The target is DNA-directed RNA polymerase subunit Rpo5.

Target sequence: MKREILKHQLVPEHVILNESEAKRVLKELDAHPEQLPKIKTTDPVAKAIGAKRGDIVKIIRKSPTAEEFVTYRLVQD

Starting nanobody, numbered sequentially along the chain: QLQLVESGGGLVQAGGSMRLSCAASRNIEGYNLGWHRQAPGKQRELVAKILDYPPNYADSVKGRFTISRDNTKNTVYLQMNSLKVEDTAVYYCAAVDGDTLKRYWGQGTQVTVSS

Folding the sequences together gives this model.
């Protein structure tokens, strides 16, 4: 299991959105899924969380100043 | 609370250029930024947005308009070239918090393109 890579302090938290969360994100960003930045199904973190083609992943990064920055990526083959 | 204030609008002749600015009351690094416009009698429409690189544009403005941001000045810009009469609208700056998804709007700035 690749849970150790997910706990590494340099790897931001990755959360797969459910259908309703993904629709809300796309609506609020005025975005089609294809306009989002991408993450590959072969990415080690994507594999570890079980992300599949078409999923939208929320990525949460902590800054050195304790601010959290959130981005969204579309999972692609 | 994020406050957004647009400036730079006004009257311009068709074929001309204009640069809009949107000053934010605080750091904009965690926000998805965009410009919208609303022409008389029409619904507000997206013009340009920054989710990541490169920015996205409405088909009607592609190649003529450029959105940019300067995080050190907490400002987002819209450079508008080759302006047409149909570009006449109130232009609104928008910011969406990536975490909460709350959207903030400016008051708008009028752009009028005369033939």
């Amino acid at each position: 299991m690749k849970r150790e890579i997910l706990k590494h302090q340099l790897v931001p938290e990755h959360v797969i959105l459910n259908e309703s969360e993904a629709k809300r994100v796309l609506k609020e960003l005025d975005a089609h899924p294809e306009q989002l930045p991408k993450i590959k199904t072969t990415d080690p973190v994507a594999k570890a969380i079980g992300a599949k083609r078409g999923d939208i992943v929320k990525i949460i990064r902590k800054s050195p100043t304790a601010e959290e920055f959130v981005t969204y990526r579309l999972v692609q083959d | 609370q994020l406050q957004l204030v647009e400036s730079g609008g006004g009257l311009v002749q068709a074929g001309g250029s204009m640069r809009l600015s949107c000053a934010a009351s605080r750091n904009i690094e965690g926000y998805n930024l965009g410009w919208h416009r609303q022409a008389p009698g029409k619904q507000r429409e997206l013009v340009a947005k920054i989710l990541d690189y490169p920015p996205n544009y409405a088909d009607s403005v592609k190649g003529r308009f450029t959105i940019s941001r300067d995080n050190t000045k907490n400002t987002v810009y819209l450079q508008m070239n080759s302006l047409k009469v149909e570009d006449t609208a109130v232009y609104y700056c928008a910011a969406v918090d990536g975490d909460t998804l709350k959207r903030y709007w400016g008051q708008g700035t009028q752009v009028t393109v005369s033939s």

All structures and effects on binding described here are computed rather than measured.

What happens if the binder's asparagine 32 is mutated to arginine and arginine 103 to aspartate?

Prediction: The modelled interface deteriorates sharply, with no reliable pose. Asn32 lay against target Leu29, while Arg103 bonded to the backbone of target Glu28 and paired with target Asp30, which an aspartate would probably repel. The starting design remains the parent sequence, meaning the best so far.

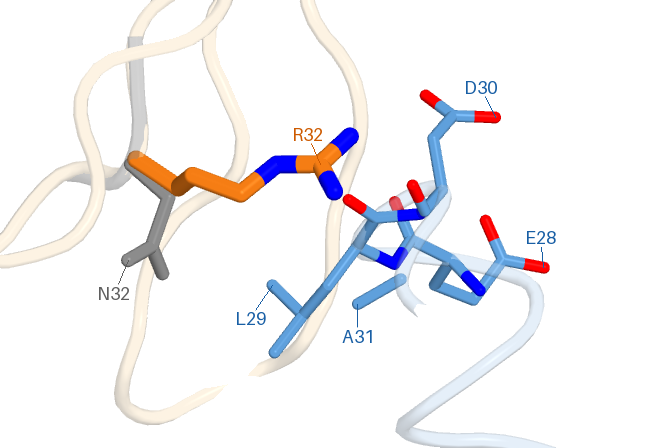
Asparagine 32 to arginine on the parent pose near target Leu29 and Asp30, with the old side chain gray, the new orange and target residues blue. Only one of the repeated predictions is pictured each time, with dashes for its possible hydrogen bonds; some don't hold up in repeat predictions, and the text doesn't count them.

What about leucine 51 to arginine with arginine 103 to histidine?

Prediction: Binding is predicted to weaken greatly. No dependable pose emerges, but the pair puts a charge where Leu51 met target Leu29 and Gln35, and probably sacrifices the salt bridge to target Asp30.

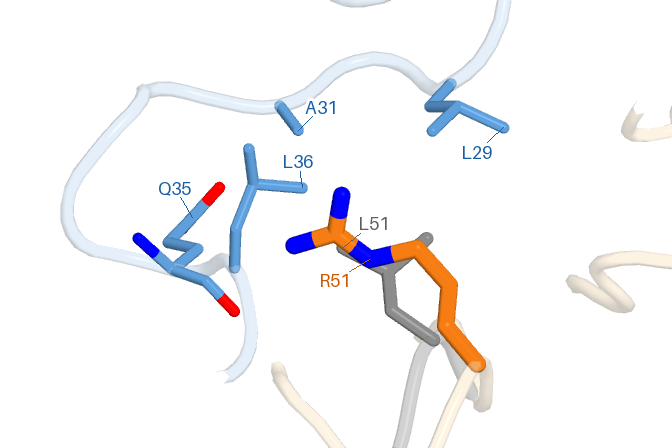
Leucine 51 to arginine, overlaid on the parent pose beside target Leu29 and Gln35.

How does the binder fare with glutamate 29 to isoleucine and threonine 100 to serine?

Prediction: Modelled binding is essentially unchanged, so the parent sequence stays. The pose differs, with Ile29 meeting target Gln35 where Glu29 met target Phe69. Thr100 only grazed target Arg24, and serine finds no steady partner.

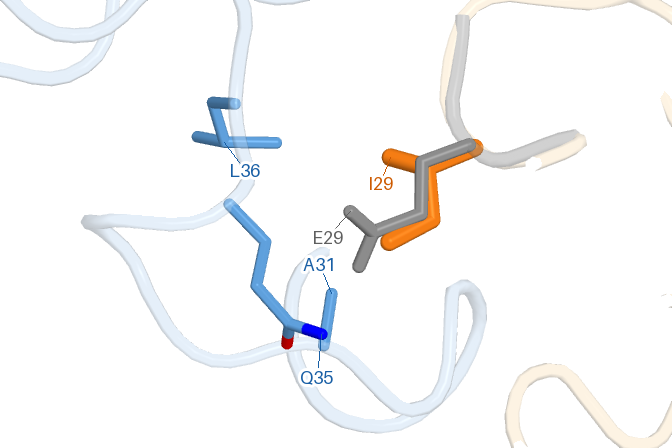
Glutamate 29 to isoleucine near target Gln35, with the parent overlaid on the new pose.

What follows from asparagine 32 to arginine with leucine 51 to isoleucine?

Prediction: This pair is predicted to impair binding. Both original residues touched target Leu29, a nonpolar neighbour that may suit arginine poorly, though the new pose is too uncertain to tell.

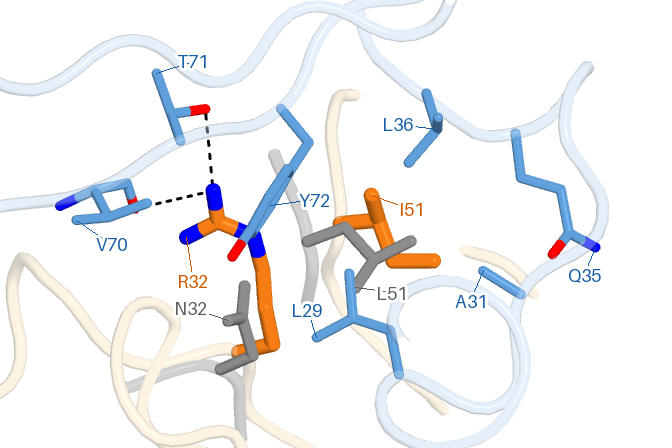
Leucine 51 to isoleucine and asparagine 32 to arginine near target Leu29, Gln35 and Tyr72.

And asparagine 32 to tyrosine with leucine 51 to phenylalanine?

Prediction: The modelled interface improves, and this variant becomes the parent sequence. Tyr32, in CDR1, keeps the contact with target Leu29, reaches target Tyr72 and hydrogen-bonds to its backbone. Phe51 lacks leucine's steady contacts with target Leu29 and Gln35. Tyrosine's ability to both pack and bond may explain the gain, but neither mutation is tested alone.

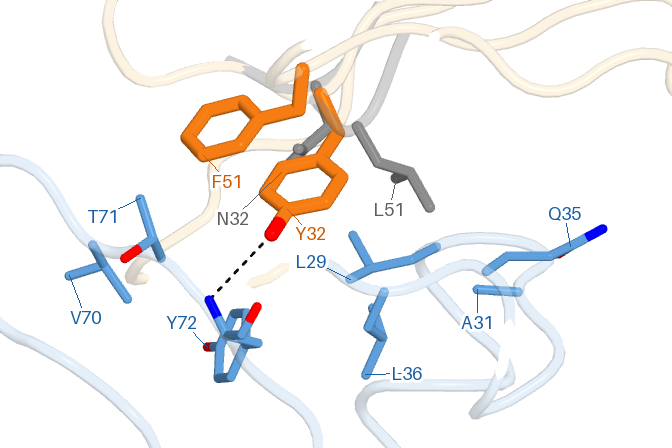
Leucine 51 to phenylalanine and asparagine 32 to tyrosine near target Leu29, Gln35 and Tyr72.

What do lysine 49 to leucine and aspartate 52 to tyrosine do?

Prediction: They are predicted to weaken binding severely, leaving no trustworthy pose. Lys49 hydrogen-bonded to target Gln35 and to the backbone of target Asp30, while Asp52 touched target Pro37 and paired with target Arg73. Leucine cannot make those hydrogen bonds, and tyrosine lacks the charge for that salt bridge.

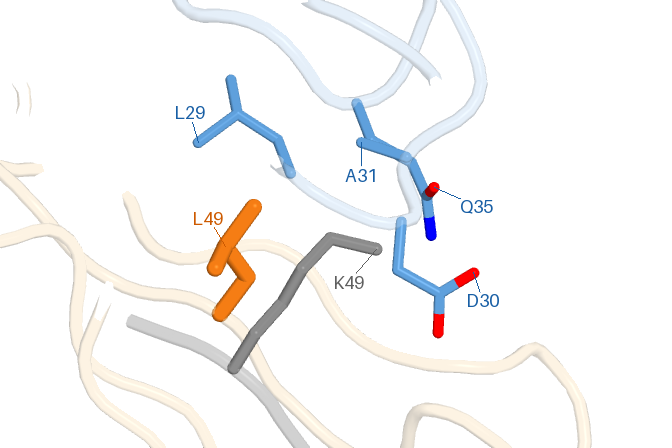
Lysine 49 to leucine beside target Asp30 and Gln35.

What if tyrosine 32 goes to aspartate and aspartate 99 to glycine?

Prediction: The modelled interface deteriorates. Asp32 still meets target Leu29 but loses both interactions with target Tyr72. Gly99, with no side chain, only brushes target Val70, where Asp99 rested. The binder's Arg103 also loses its salt bridge.

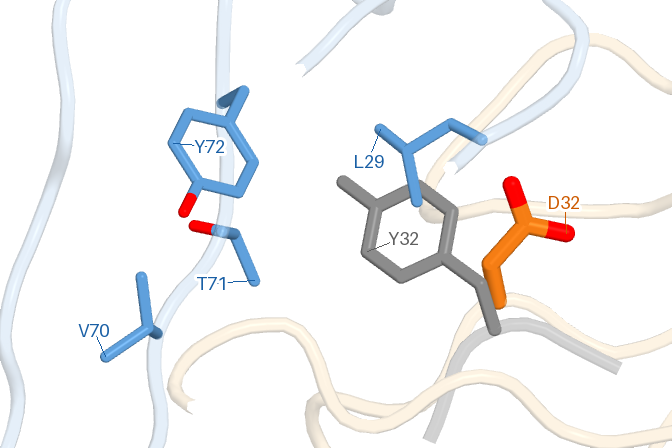
Tyrosine 32 to aspartate beside target Leu29 and Tyr72.

How about glutamate 29 to phenylalanine with glycine 98 to isoleucine?

Prediction: Much weaker binding is expected, and the pose is unresolved. Glu29 lay against target Phe69, and the Gly98 backbone hydrogen-bonded to target Tyr72. Such a close approach may leave no room for a branched side chain.

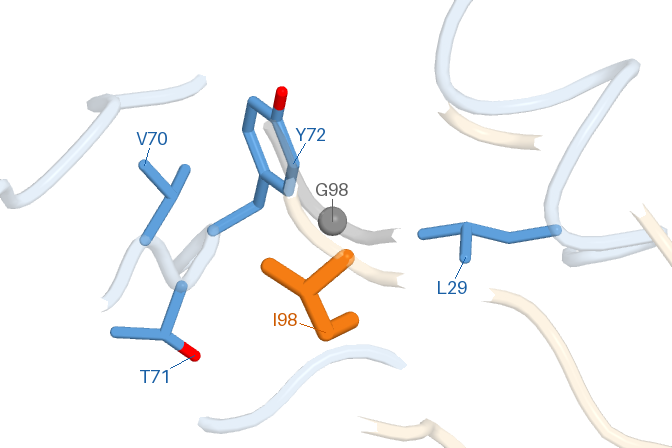
Glycine 98 to isoleucine near target Val70 and Tyr72.

What comes of leucine 33 to methionine and tyrosine 53 to glycine?

Prediction: The pair is predicted to improve binding and is carried forward. Neither original residue held a steady target contact. Met33 still has none and Gly53 merely grazes target Pro37, so the contacts do not explain the gain. Glycine might let CDR2 settle more comfortably.

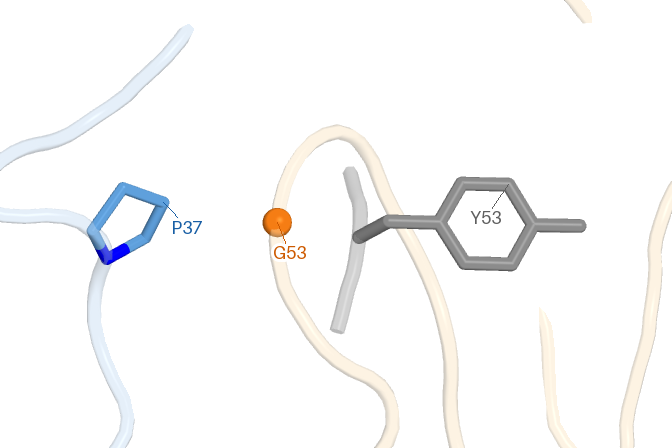
Tyrosine 53 to glycine beside target Pro37.

What is the effect of aspartate 52 to glutamate with proline 54 to valine?

Prediction: Binding is predicted to strengthen, giving a new parent sequence. Asp52 had been only skimming the target's Pro37, Thr71 and Arg73. Glutamate, one carbon longer, rests against the first two, hydrogen-bonds to Thr71 and forms a salt bridge with Arg73. Val54 also meets target Pro37, whereas proline had no steady partner.

Elsewhere, the binder's Arg26 pairs with target Glu67, and its Phe51 trades target Thr71 for Ala31 and Gln35. Extra reach and a less constrained loop may both contribute.

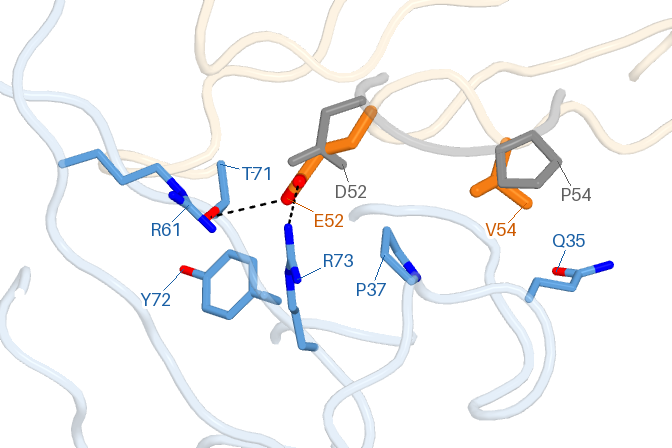
Aspartate 52 to glutamate and proline 54 to valine near target Pro37, Thr71 and Arg73.

What happens with phenylalanine 51 to leucine and glutamate 52 to aspartate?

Prediction: These reversions are predicted to impair binding. Phe51 spanned the target's Ala31, Gln35, Leu36 and Pro37, whereas leucine reaches only its Leu29 and Gln35. Asp52 keeps the bridge to target Arg73 but loses the hydrogen bond to target Thr71, suggesting that length matters alongside charge.

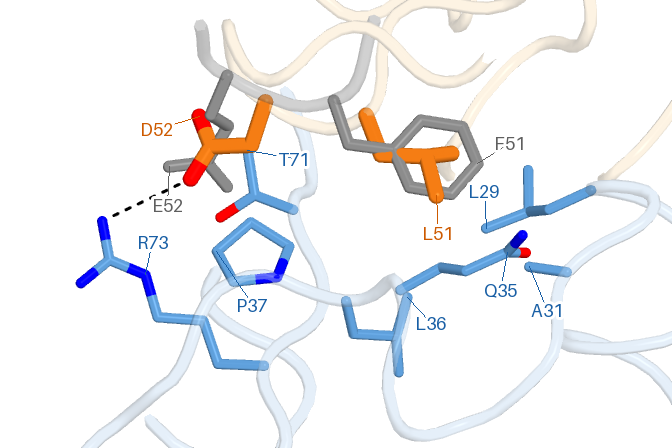
Phenylalanine 51 to leucine and glutamate 52 to aspartate near target Gln35, Pro37, Thr71 and Arg73.

How do lysine 49 to serine and leucine 101 to glutamine fare?

Prediction: The modelled interface deteriorates badly, and the pose shifts. Ser49 loses lysine's hydrogen bonds and only brushes target Phe69. Gln101 leaves the patch of target Arg24, Val25 and Glu28 that leucine covered, perhaps because their carbon-rich surfaces prefer a nonpolar partner. The binder's Arg26, Glu29 and Tyr32 lose interactions too.

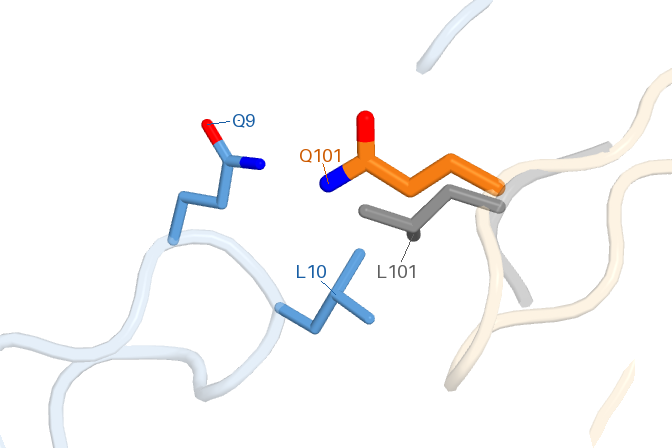
Leucine 101 to glutamine near target Gln9 and Leu10, with the parent overlaid on the new pose.

What about tyrosine 32 to tryptophan with phenylalanine 51 to tyrosine?

Prediction: Modelled binding weakens. Trp32 keeps target Leu29 but exchanges target Tyr72 for Ala31 and Leu36. Tyr51 takes over the bond to the target's Tyr72 backbone and touches its Pro37 and Thr71, giving up Ala31, Gln35 and Leu36. The rings roughly swap partners, apparently for a poorer fit.

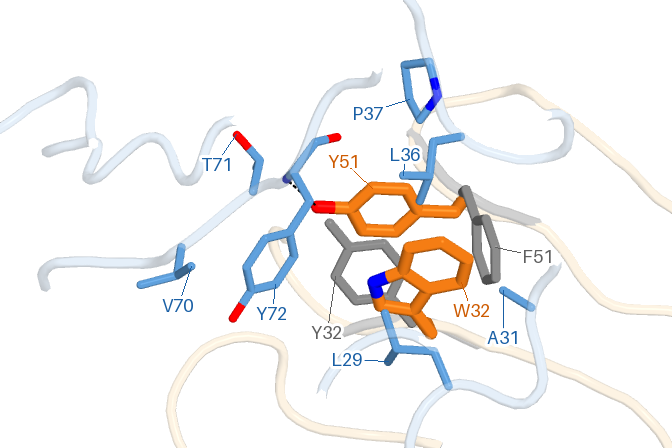
Phenylalanine 51 to tyrosine and tyrosine 32 to tryptophan near target Leu29, Pro37 and Tyr72.

And lysine 49 to methionine with aspartate 99 to isoleucine?

Prediction: This variant is predicted to impair binding greatly. Met49 touches target Gln35 without lysine's hydrogen bonds, and the binder's Arg26 loses its salt bridge. Ile99 keeps target Val70 and adds Glu68, but the extra packing seems not to repay the lost polar bonds.

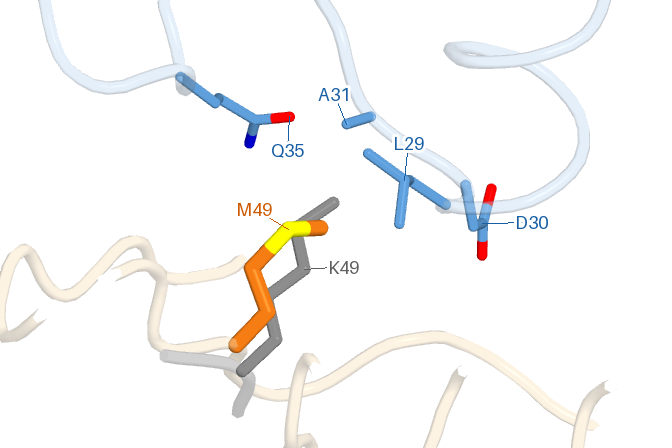
Lysine 49 to methionine beside target Asp30 and Gln35.

What if glutamate 29 changes to aspartate and aspartate 99 to proline?

Prediction: The modelled interface deteriorates. The shorter Asp29 hardly reaches target Phe69, and the binder's Arg26 parts from target Glu67. These losses appear to outweigh gains elsewhere, including Pro99 touching target Glu68 as well as Val70, and a backbone hydrogen bond from the binder's Thr100 to target Arg24.

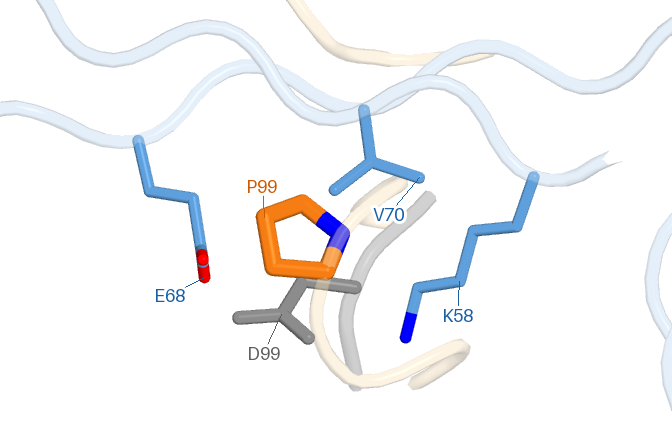
Aspartate 99 to proline near target Lys58, Glu68 and Val70.

Where do lysine 49 to glutamine and arginine 103 to asparagine lead?

Prediction: Binding is expected to weaken drastically, with no credible pose. Two long, positive side chains that bonded around target Glu28 and Asp30 become shorter, neutral amides, probably a poorer match for this acidic stretch.

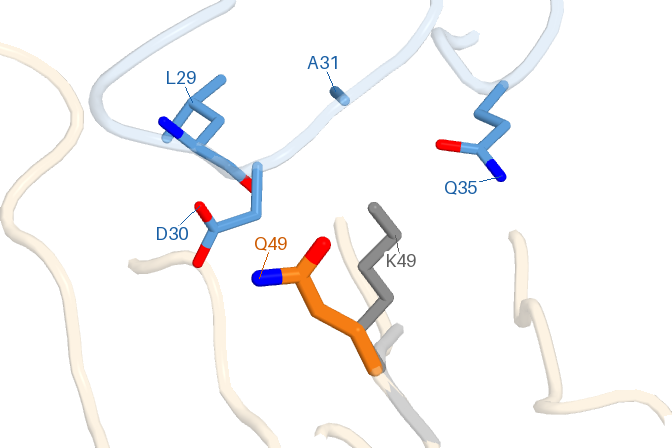
Lysine 49 to glutamine, overlaid on the parent pose near target Asp30 and Gln35.

What results from phenylalanine 51 to leucine with asparagine 56 to phenylalanine?

Prediction: The two mutations are predicted to weaken binding. Leu51 keeps only target Gln35, losing Ala31, Leu36 and Pro37, and Phe56 merely meets the same Gln35 that asparagine did. The binder's Glu52 also loses its hydrogen bond to target Thr71. New CDR3 contacts, including a salt bridge from Asp99 to target Lys58, apparently cannot compensate.

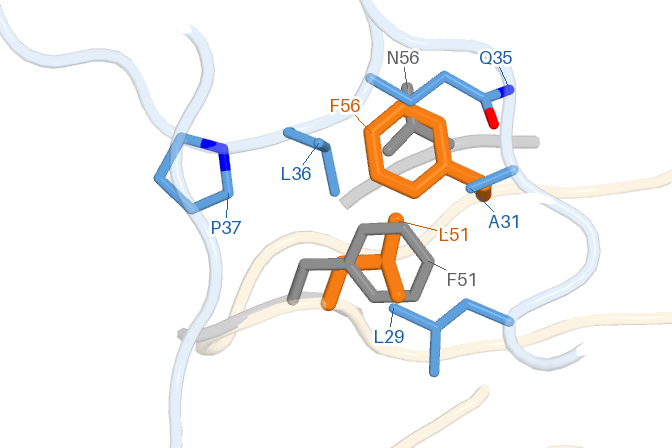
Phenylalanine 51 to leucine and asparagine 56 to phenylalanine near target Ala31, Gln35, Leu36 and Pro37.

What about leucine 101 to threonine with arginine 103 to asparagine?

Prediction: The modelled interface deteriorates steeply, and the binder cannot be placed reliably. Threonine offers less nonpolar surface to target Arg24, Val25 and Glu28, while asparagine cannot form a salt bridge with target Asp30. CDR3 may thus lose two neighbouring anchors.

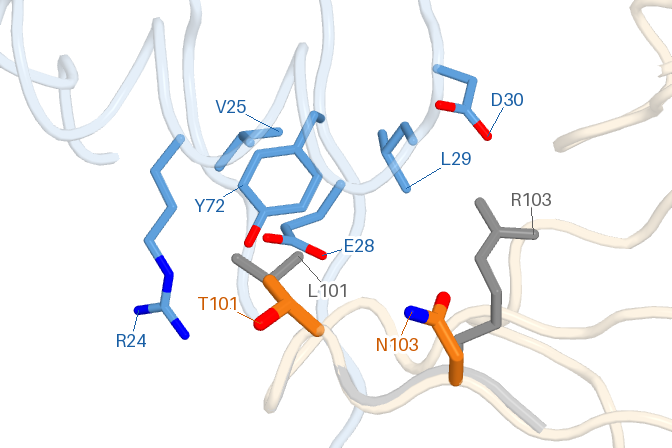
Leucine 101 to threonine and arginine 103 to asparagine, overlaid on the parent pose near target Val25, Glu28 and Asp30.

How does the binder respond to glutamate 29 to leucine and leucine 101 to arginine?

Prediction: Far weaker binding is predicted, without a convincing pose. Glu29 rested on target Phe69, and Leu101 on the helix carrying target Arg24, which could repel an incoming arginine. Either mutation may be responsible.

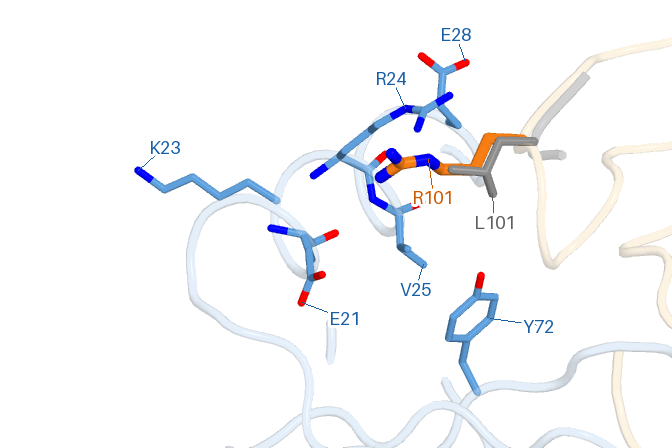
Leucine 101 to arginine, overlaid on the parent pose near target Arg24, Val25 and Glu28.

The best design overall carries the new residues Tyr32, Met33, Phe51, Glu52, Gly53 and Val54. It is predicted to bind far better than the starting nanobody, with moderate confidence in the modelled interface.

Final sequence: QLQLVESGGGLVQAGGSMRLSCAASRNIEGYYMGWHRQAPGKQRELVAKIFEGVPNYADSVKGRFTISRDNTKNTVYLQMNSLKVEDTAVYYCAAVDGDTLKRYWGQGTQVTVSS

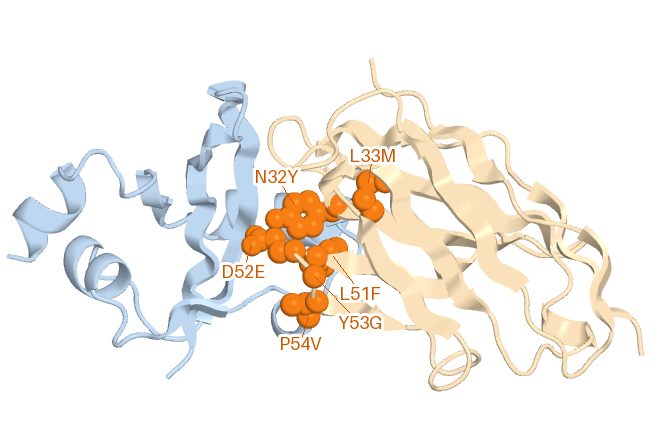
The final complex, with the target pale blue, the binder pale orange and side chains that differ from the start as orange spheres.

Because mutations come in pairs, each position's role is an inference. The predictions favor tyrosine at binder position 32, against target Leu29 and Tyr72, and phenylalanine at 51, across target Ala31 and Gln35 to Pro37. They also favor glutamate at 52, long enough to bond to target Thr71 and Arg73, followed by glycine and a small nonpolar valine beside target Pro37.

The binder's long, positive Lys49 and Arg103, around target Asp30, and nonpolar Leu101, on the target helix, look especially worth keeping: every variant replacing any of them is predicted to bind far more weakly. The models also argue against bulk at 98, a charged residue or tryptophan at 32, and giving up hydrogen bonds or salt bridges for extra packing.